A binder for this site on a DUF3806 domain-containing protein from Pseudomonadota faces a mixed chemical problem. Aromatic and aliphatic side chains, spread over helices and loops, lie among charged groups and exposed backbone, so covering the nonpolar surface risks cutting polar atoms off from water. All structures and outcomes here are computed rather than measured, with each effect judged by comparing predicted interfaces.

Target sequence: MTISEKKENFEFWLMDMDAAIDSFISRISLEDKSKLDFSIDSLCTIENWILQNYSSSDEVKNMSNSQMVDGAARYIGETFRKILGGKWFIDYSDKDNVFFGLPQLKDMKNQKAQICPLTLVSASASRRKGNFLINILRSHLK

The starting design is a three-helix minibinder of 63 residues: SSEYYKNRKNLKPGEAVTVEWLDAMEGLDRRIRRWLRRREEEGGDEDLAPLEEMLRDILKSLR

The predicted pose of the binder on its target:
């Protein structure tokens, strides 16, 4: 696939953001659904959902899970963006960018680290902590 | 065109993009290791410590 086609797919992905998140939330349990309100505390809710549904990062990489993994990644990224500001971004130019070709957030308030929500889903499943995501966000609040 | 591309893949938009990005993560291990090596060679930067910690956690998840 060409870089031009990849950029076009990213733009479609952005246009579908709200609908994709609504679809994701509609597919999870009623208990979790009511707590997924884009608050700081909801980062523990989404992380607990990840831990309940994926026993390891291998399950996050399983293509049969791609739709729900995408929904979780979108939710995490939108929660960060709504709290810290910033914009979704993808880089196909700088091969030294550690998240080259992956969706990330830039221009967040007090941004301390590049944030790639898809990789945070994977890391959450591997770490098994329950507070990995919320602590990353808190590090940007001081 | 984008219309031809969409029909050709026969995938849901979110699913198609996530599959591509999960495949793109294959090179991520190498890029993280390169970033960590460069940081060490440049003497470390305390402002980058949060990114370094997160990248080490991601690296563990790739194994």
């Amino acid at each position: 696939m060409t870089i031009s086609e990849k950029k076009e797919n990213f733009e479609f992905w952005l246009m579908d953001m709200d609908a994709a998140i609504d679809s994701f939330i509609s597919r999870i349990s009623l208990e979790d659904k009511s707590k997924l309100d884009f608050s700081i505390d909801s980062l523990c809710t989404i992380e607990n959902w990840i831990l309940q549904n994926y026993s390891s990062s291998d399950e996050v990489k399983n293509m049969s899970n791609s739709q729900m993994v995408d929904g979780a990644a979108r939710y995490i990224g939108e929660t960060f963006r709504k709290i810290l500001g910033g914009k979704w971004f993808i880089d196909y130019s700088d091969k030294d960018n550690v998240f080259f070709g992956l969706p990330q957030l830039k221009d967040m308030k007090n941004q301390k680290a590049q944030i790639c929500p898809l990789t945070l889903v994977s890391a959450s499943a591997s770490r098994r902590k329950g507070n990995f995501l919320i602590n990353i966000l808190r590090s940007h609040l001081k | 065109s984008s219309e031809y591309y969409k029909n050709r893949k026969n995938l849901k938009p979110g699913e198609a993009v996530t599959v591509e990005w999960l495949d793109a993560m294959e090179g991520l291990d190498r890029r993280i290791r390169r970033w960590l090596r460069r940081r060490e060679e440049e003497g470390g930067d305390e402002d980058l410590a949060p990114l370094e910690e997160m990248l080490r956690d991601i690296l563990k998840s790739l194994r």

Each candidate is made from, and compared with, the current lead, which is initially the starting design.

The first candidate combines Ser2Leu and Arg31Leu and is predicted to be damaging. In the lead, Ser2 lies in a loop with no stable target contact, while Arg31, on helix 2, hydrogen-bonds to the backbone of target Val98 and rests against Val98 and Phe100. Leucine cannot supply that side-chain bond, a plausible cause, although the candidate cannot be placed reliably on the target and the swaps are not separated here.

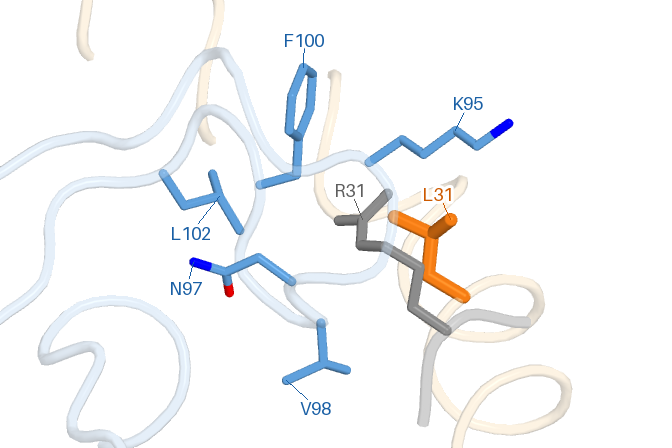
Arg31Leu near target Val98 and Phe100, with the old side chain in gray, the new one in orange and target residues in blue. Here and below, any dashes link polar atoms that lie close in one sampled model; the description keeps to bonds found in a majority of the models.

Pairing Trp21Leu with Leu22Met on helix 1 is predicted to be damaging. Binder Trp21 contacts target Phe10, Trp13, Ile90, Leu102 and Pro103 and hydrogen-bonds to the Gly101 backbone, while binder Leu22 meets target Met63 and Leu118. Changing both may unsettle the helix's fit, but no dependable complex is available to show how.

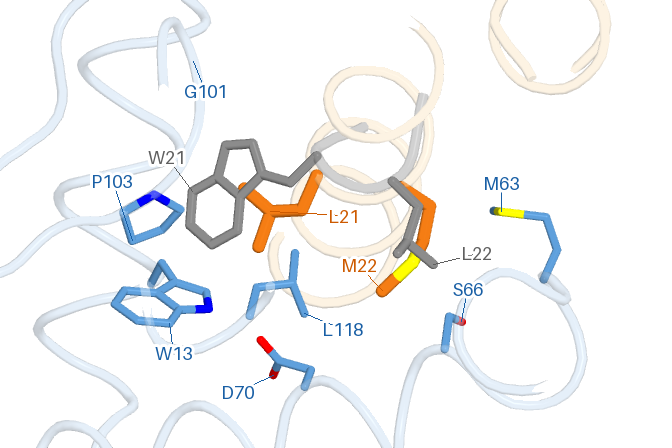
Trp21Leu and Leu22Met with target Trp13, Met63, Pro103 and Leu118.

Arg31Met, made alone, is predicted to be damaging. Methionine keeps much of arginine's length and flexibility but has neither its charge nor its hydrogen-bond donors. The binding geometry is uncertain, yet the result suggests that a long nonpolar chain is not enough beside the backbone of target Val98.

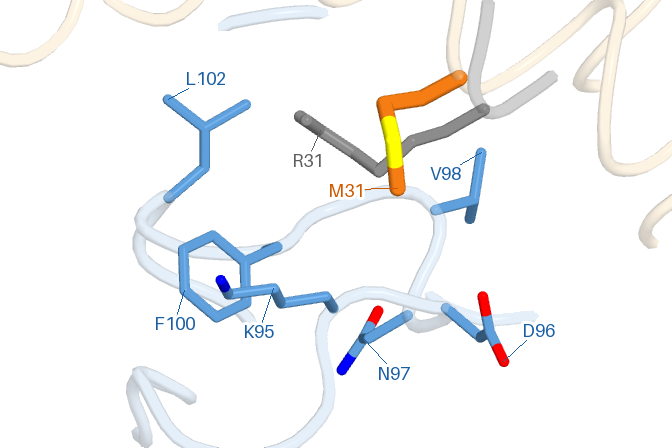
Arg31Met beside target Asp96, Val98 and Phe100.

A candidate carrying Glu20Val and Leu55Trp is predicted to be severely damaging. On the lead's helix 1, Glu20 only grazes target Met1 and Lys6, whereas Leu55 on helix 3 sits against target Val98 and Phe99. A bulky indole may crowd that loop, though there is no trustworthy model of the complex and Glu20Val may share responsibility.

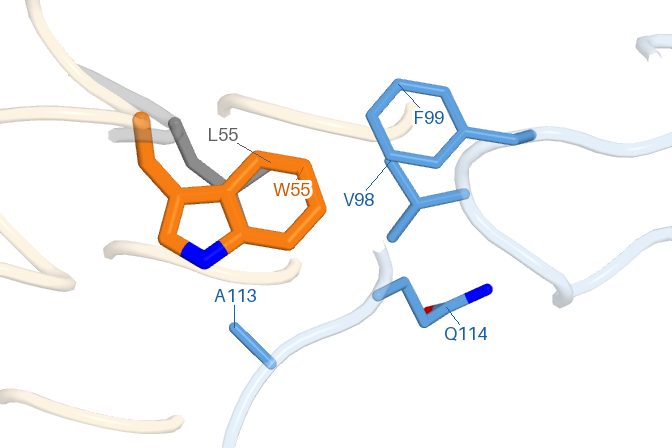
Leu55Trp with target Val98, Phe99, Ala113 and Gln114.

Val19Ala on helix 1 is predicted to be tolerated, with essentially no change, and is not carried forward. The shorter side chain keeps only a light touch on target Met63, and contact with target Val98 passes from binder Ile32 to Trp35. Valine's packing here appears to contribute little.

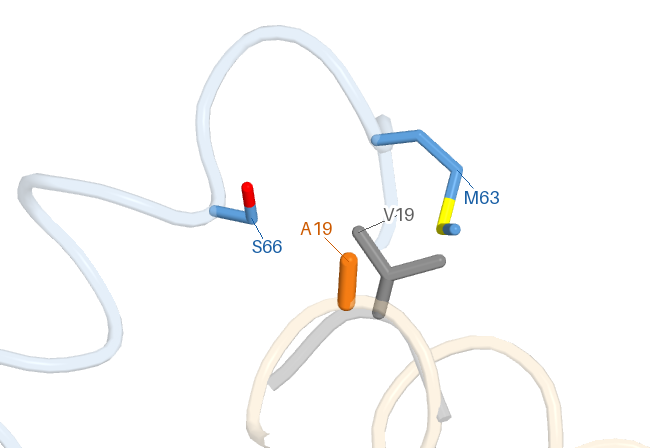
Val19Ala next to target Met63 and Ser66.

Together, Trp21Ile and Ile32Leu are predicted to be damaging. The first swap removes the indole and its hydrogen bond to target Gly101, and the second reshapes a helix 2 side chain that touches target Val98. With the binder's placement unresolved, neither can be singled out.

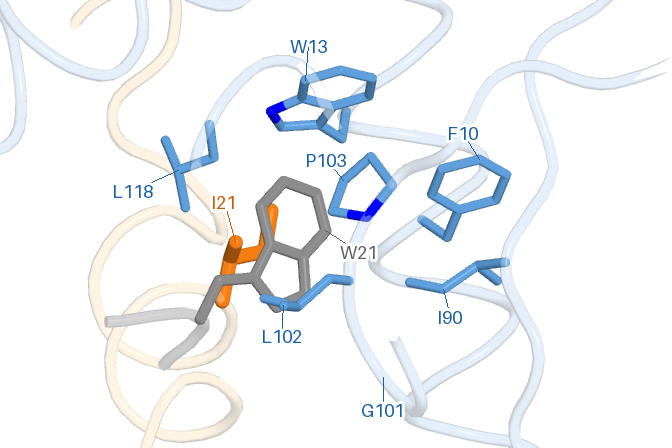
Trp21Ile among target Phe10, Trp13, Gly101 and Pro103.

The combination of Val17Tyr and Trp21Leu is predicted to be tolerated, ranking about level with the current lead, which stays in place. Of tryptophan's target partners, Leu21 retains only Pro103. One helical turn away, binder Tyr17 keeps valine's contacts with target Asn9 and Trp13 and also reaches Phe10. The new ring may make up for part of the missing one, suggesting that the cost of replacing Trp21 depends on its neighbours.

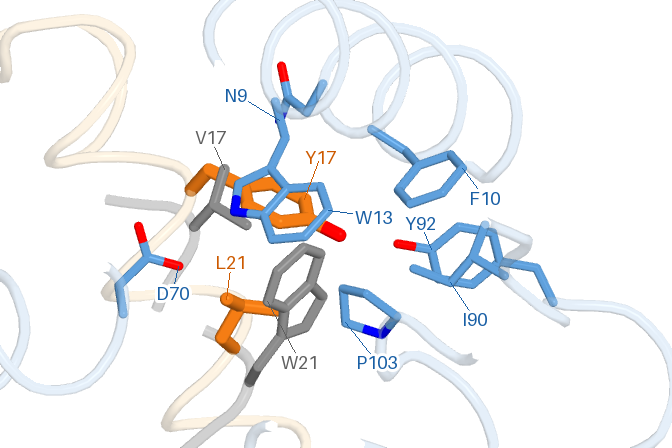
Val17Tyr and Trp21Leu with target Asn9, Phe10, Trp13 and Pro103.

Arg31His with Leu55Arg is predicted to be strongly damaging. Histidine is probably too short to reproduce arginine's bond to the target Val98 backbone, and binder Arg55 brings a charge to where leucine met nonpolar target Val98 and Phe99. Both explanations are inferred from the lead, since this candidate has no well-defined binding arrangement.

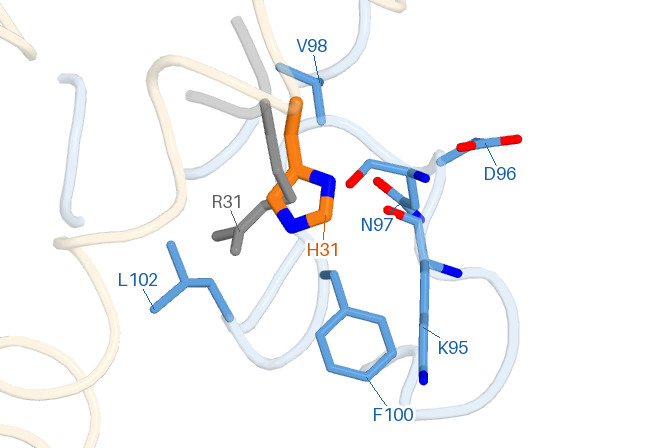
Arg31His near target Asp96, Val98 and Phe100.

The single swap Leu55Ile is predicted to be damaging. Isoleucine matches leucine in size and is similarly hydrophobic, but it branches closer to the backbone and is less favourable in a helix. The fit against target Val98 and Phe99 may therefore depend on shape, although the new contacts cannot be assigned.

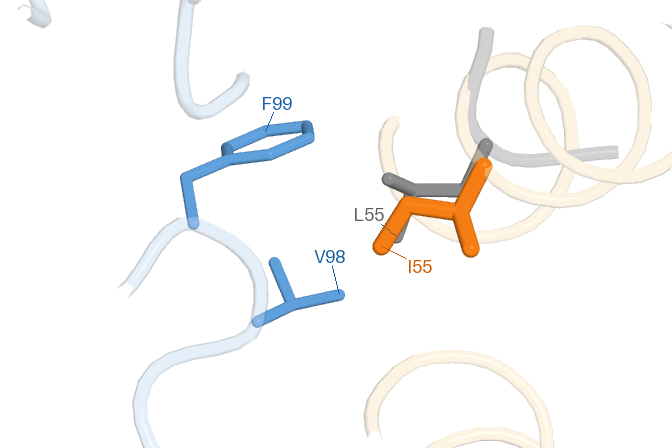
Leu55Ile beside target Val98 and Phe99.

On its own, Arg31Leu is predicted to be damaging. Leucine loses the hydrogen bond to target Val98 and the contact with Phe100, and merely brushes Val98. Binder Leu28 and Ile58 also part from target Phe99. The swap thus carries a penalty without Ser2Leu, consistent with this target loop preferring a long hydrogen-bond donor.

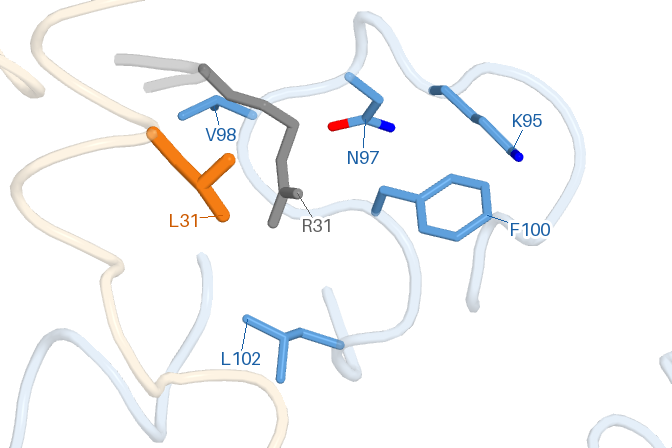
Arg31Leu with target Asn97, Val98 and Phe100.

Introducing Gly14Gln and Leu51Gln is predicted to be strongly advantageous, and this candidate becomes the current lead. On helix 3, Gln51 preserves leucine's contact with target Ala113 and adds a hydrogen bond to the Gln114 backbone. On helix 1, Gln14 only skims target Trp13, Asp16, Ala20 and Arg74, though replacing glycine may steady the helix. Elsewhere, target Lys112 trades its contact with binder Pro50 for one with Leu48 and a salt bridge to Asp45, while binder Trp35 gains target Val98. Satisfying exposed backbone is a plausible source of the gain, but neither swap is tested alone.

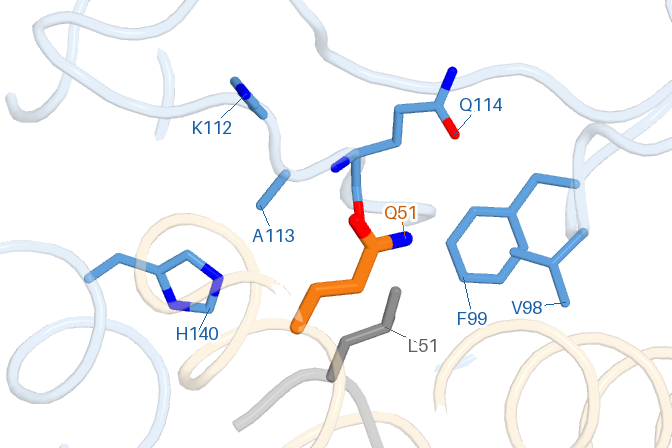
Leu51Gln near target Lys112, Ala113 and Gln114.

Against this lead, Tyr4Arg plus Arg31Trp is predicted to be damaging. Binder position 4, in a loop, has no persistent target contact before or after. Trp31 gives up the bond to the target Val98 backbone and makes only glancing contact with target Lys95 and Val98, and the binder's Asp45 salt bridge disappears. Tryptophan has a donor, but its rigid ring probably cannot present it as arginine does.

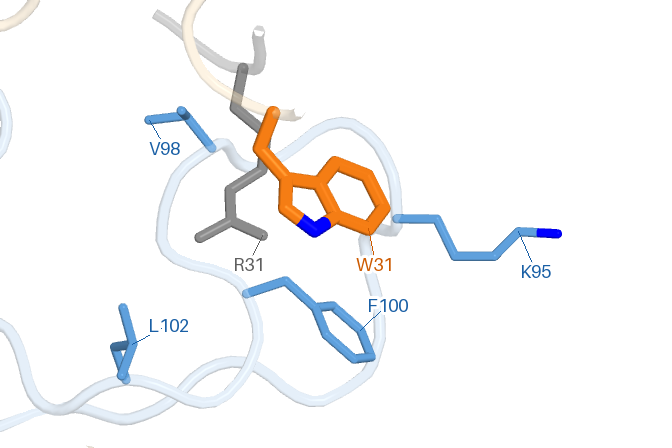
Arg31Trp with target Lys95, Val98 and Phe100.

Tyr4Phe and Pro50Glu are jointly predicted to be damaging. Binder Phe4 gains a contact with target Met63. On helix 3, Pro50 lies against target Ser139 and His140, whereas Glu50 keeps only His140, which binder Met54 no longer reaches. Looser packing here may outweigh the contacts gained along helix 1, but these mixed changes do not clearly explain the result.

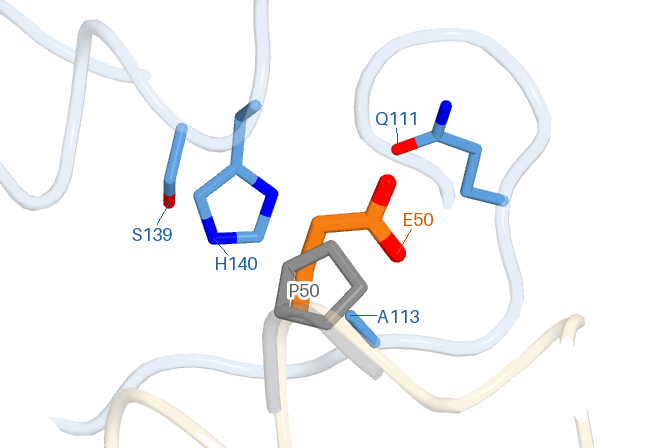
Pro50Glu beside target Ser139 and His140.

Two helix 2 swaps, Arg31Trp and Trp35Lys, are predicted to be highly damaging in combination. Trp31 rests on target Val98 without the hydrogen bond, and Lys35 exchanges tryptophan's packing on that valine for marginal contact with target Asp96, Val98 and Gln114. The drop is larger than for the earlier Arg31Trp candidate, which suggests a role for Trp35 without isolating it.

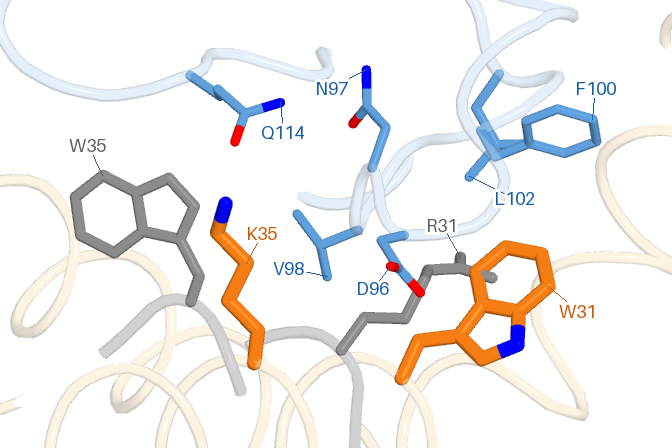
Arg31Trp and Trp35Lys with target Asp96, Val98 and Gln114.

Asp57Glu on helix 3 is predicted to be advantageous and joins the current lead. Both acids form a salt bridge with target Arg127 and contact Phe132. A hydrogen bond from the binder backbone to Arg127 is no longer seen, while binder Tyr4 now meets target Met63. The extra methylene may let the charges pair in a more relaxed geometry, although the contacts alone do not establish this.

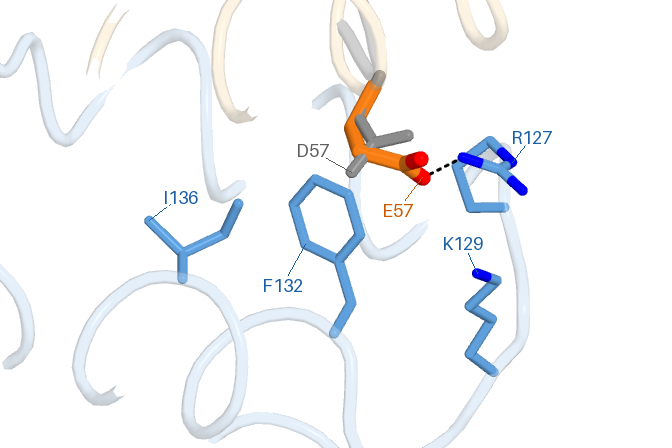
Asp57Glu near target Arg127, Lys129 and Phe132.

On helix 1, Thr18Ile with Trp21Ala is predicted to be advantageous, and both swaps are kept. Ile18 gives up threonine's hydrogen bond to target Asp70 and its contact with Ser66, but stays against Asp70 and reaches Leu118. Ala21 loses tryptophan's packing on target Phe10, Trp13, Ile90 and Pro103, leaving only faint contacts. Meanwhile, binder Pro13, Val17 and Leu22 gain target Asn9, Phe10 and Met63, respectively. A small residue at 21 paired with a nonpolar one at 18 may let the helix settle better along its length, so the benefit is assigned only to the pair.

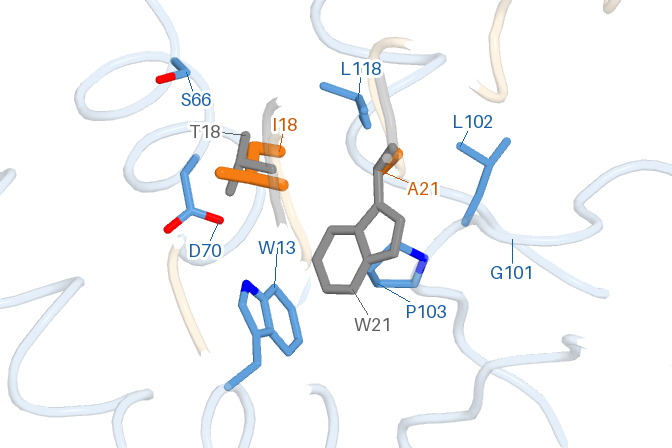
Thr18Ile and Trp21Ala with target Trp13, Asp70, Pro103 and Leu118.

The best design of the series carries Gly14Gln, Thr18Ile, Trp21Ala, Leu51Gln and Asp57Glu. It ranks far above the start, and its interface is predicted with confidence.

Its sequence is: SSEYYKNRKNLKPQEAVIVEALDAMEGLDRRIRRWLRRREEEGGDEDLAPQEEMLREILKSLR

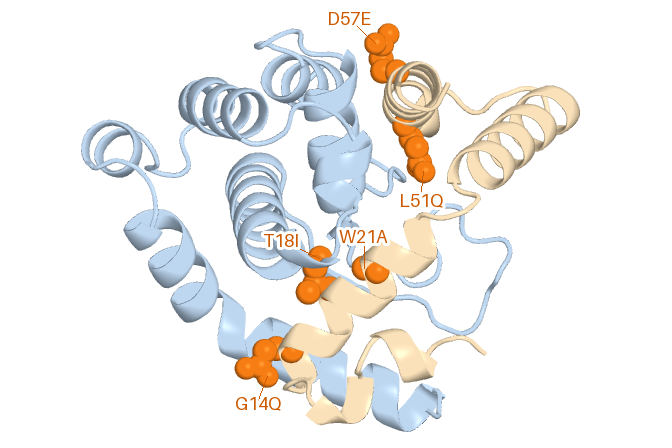
The whole final complex, with the target in pale blue, the binder in pale orange and side chains that differ from the start as orange spheres.

Overall, the predictions favor a binder that spreads nonpolar packing across this target and offers hydrogen bonds to its loop backbones. On helix 1, that means Val17 against target Phe10 and Trp13, Ile18 and Leu22 against target Leu118, and Gln14 beside target Trp13 and Asp16. Alanine is favored at binder position 21 alongside Ile18, whereas candidates with leucine or isoleucine there at best break even. Binder Leu28, Met54 and Leu55 gather around target Phe99, and binder Trp35 covers target Val98.

The preferred polar residues are binder Arg31 for the backbone of target Val98, Gln51 (tested only with Gln14) for the backbone of target Gln114, and Glu57 for the charge of target Arg127. The predictions argue against replacing Arg31, since every candidate with leucine, methionine, histidine or tryptophan there ranks lower. They also favor keeping leucine at position 55, where even isoleucine is damaging and the candidates carrying a bulky or charged residue fall furthest.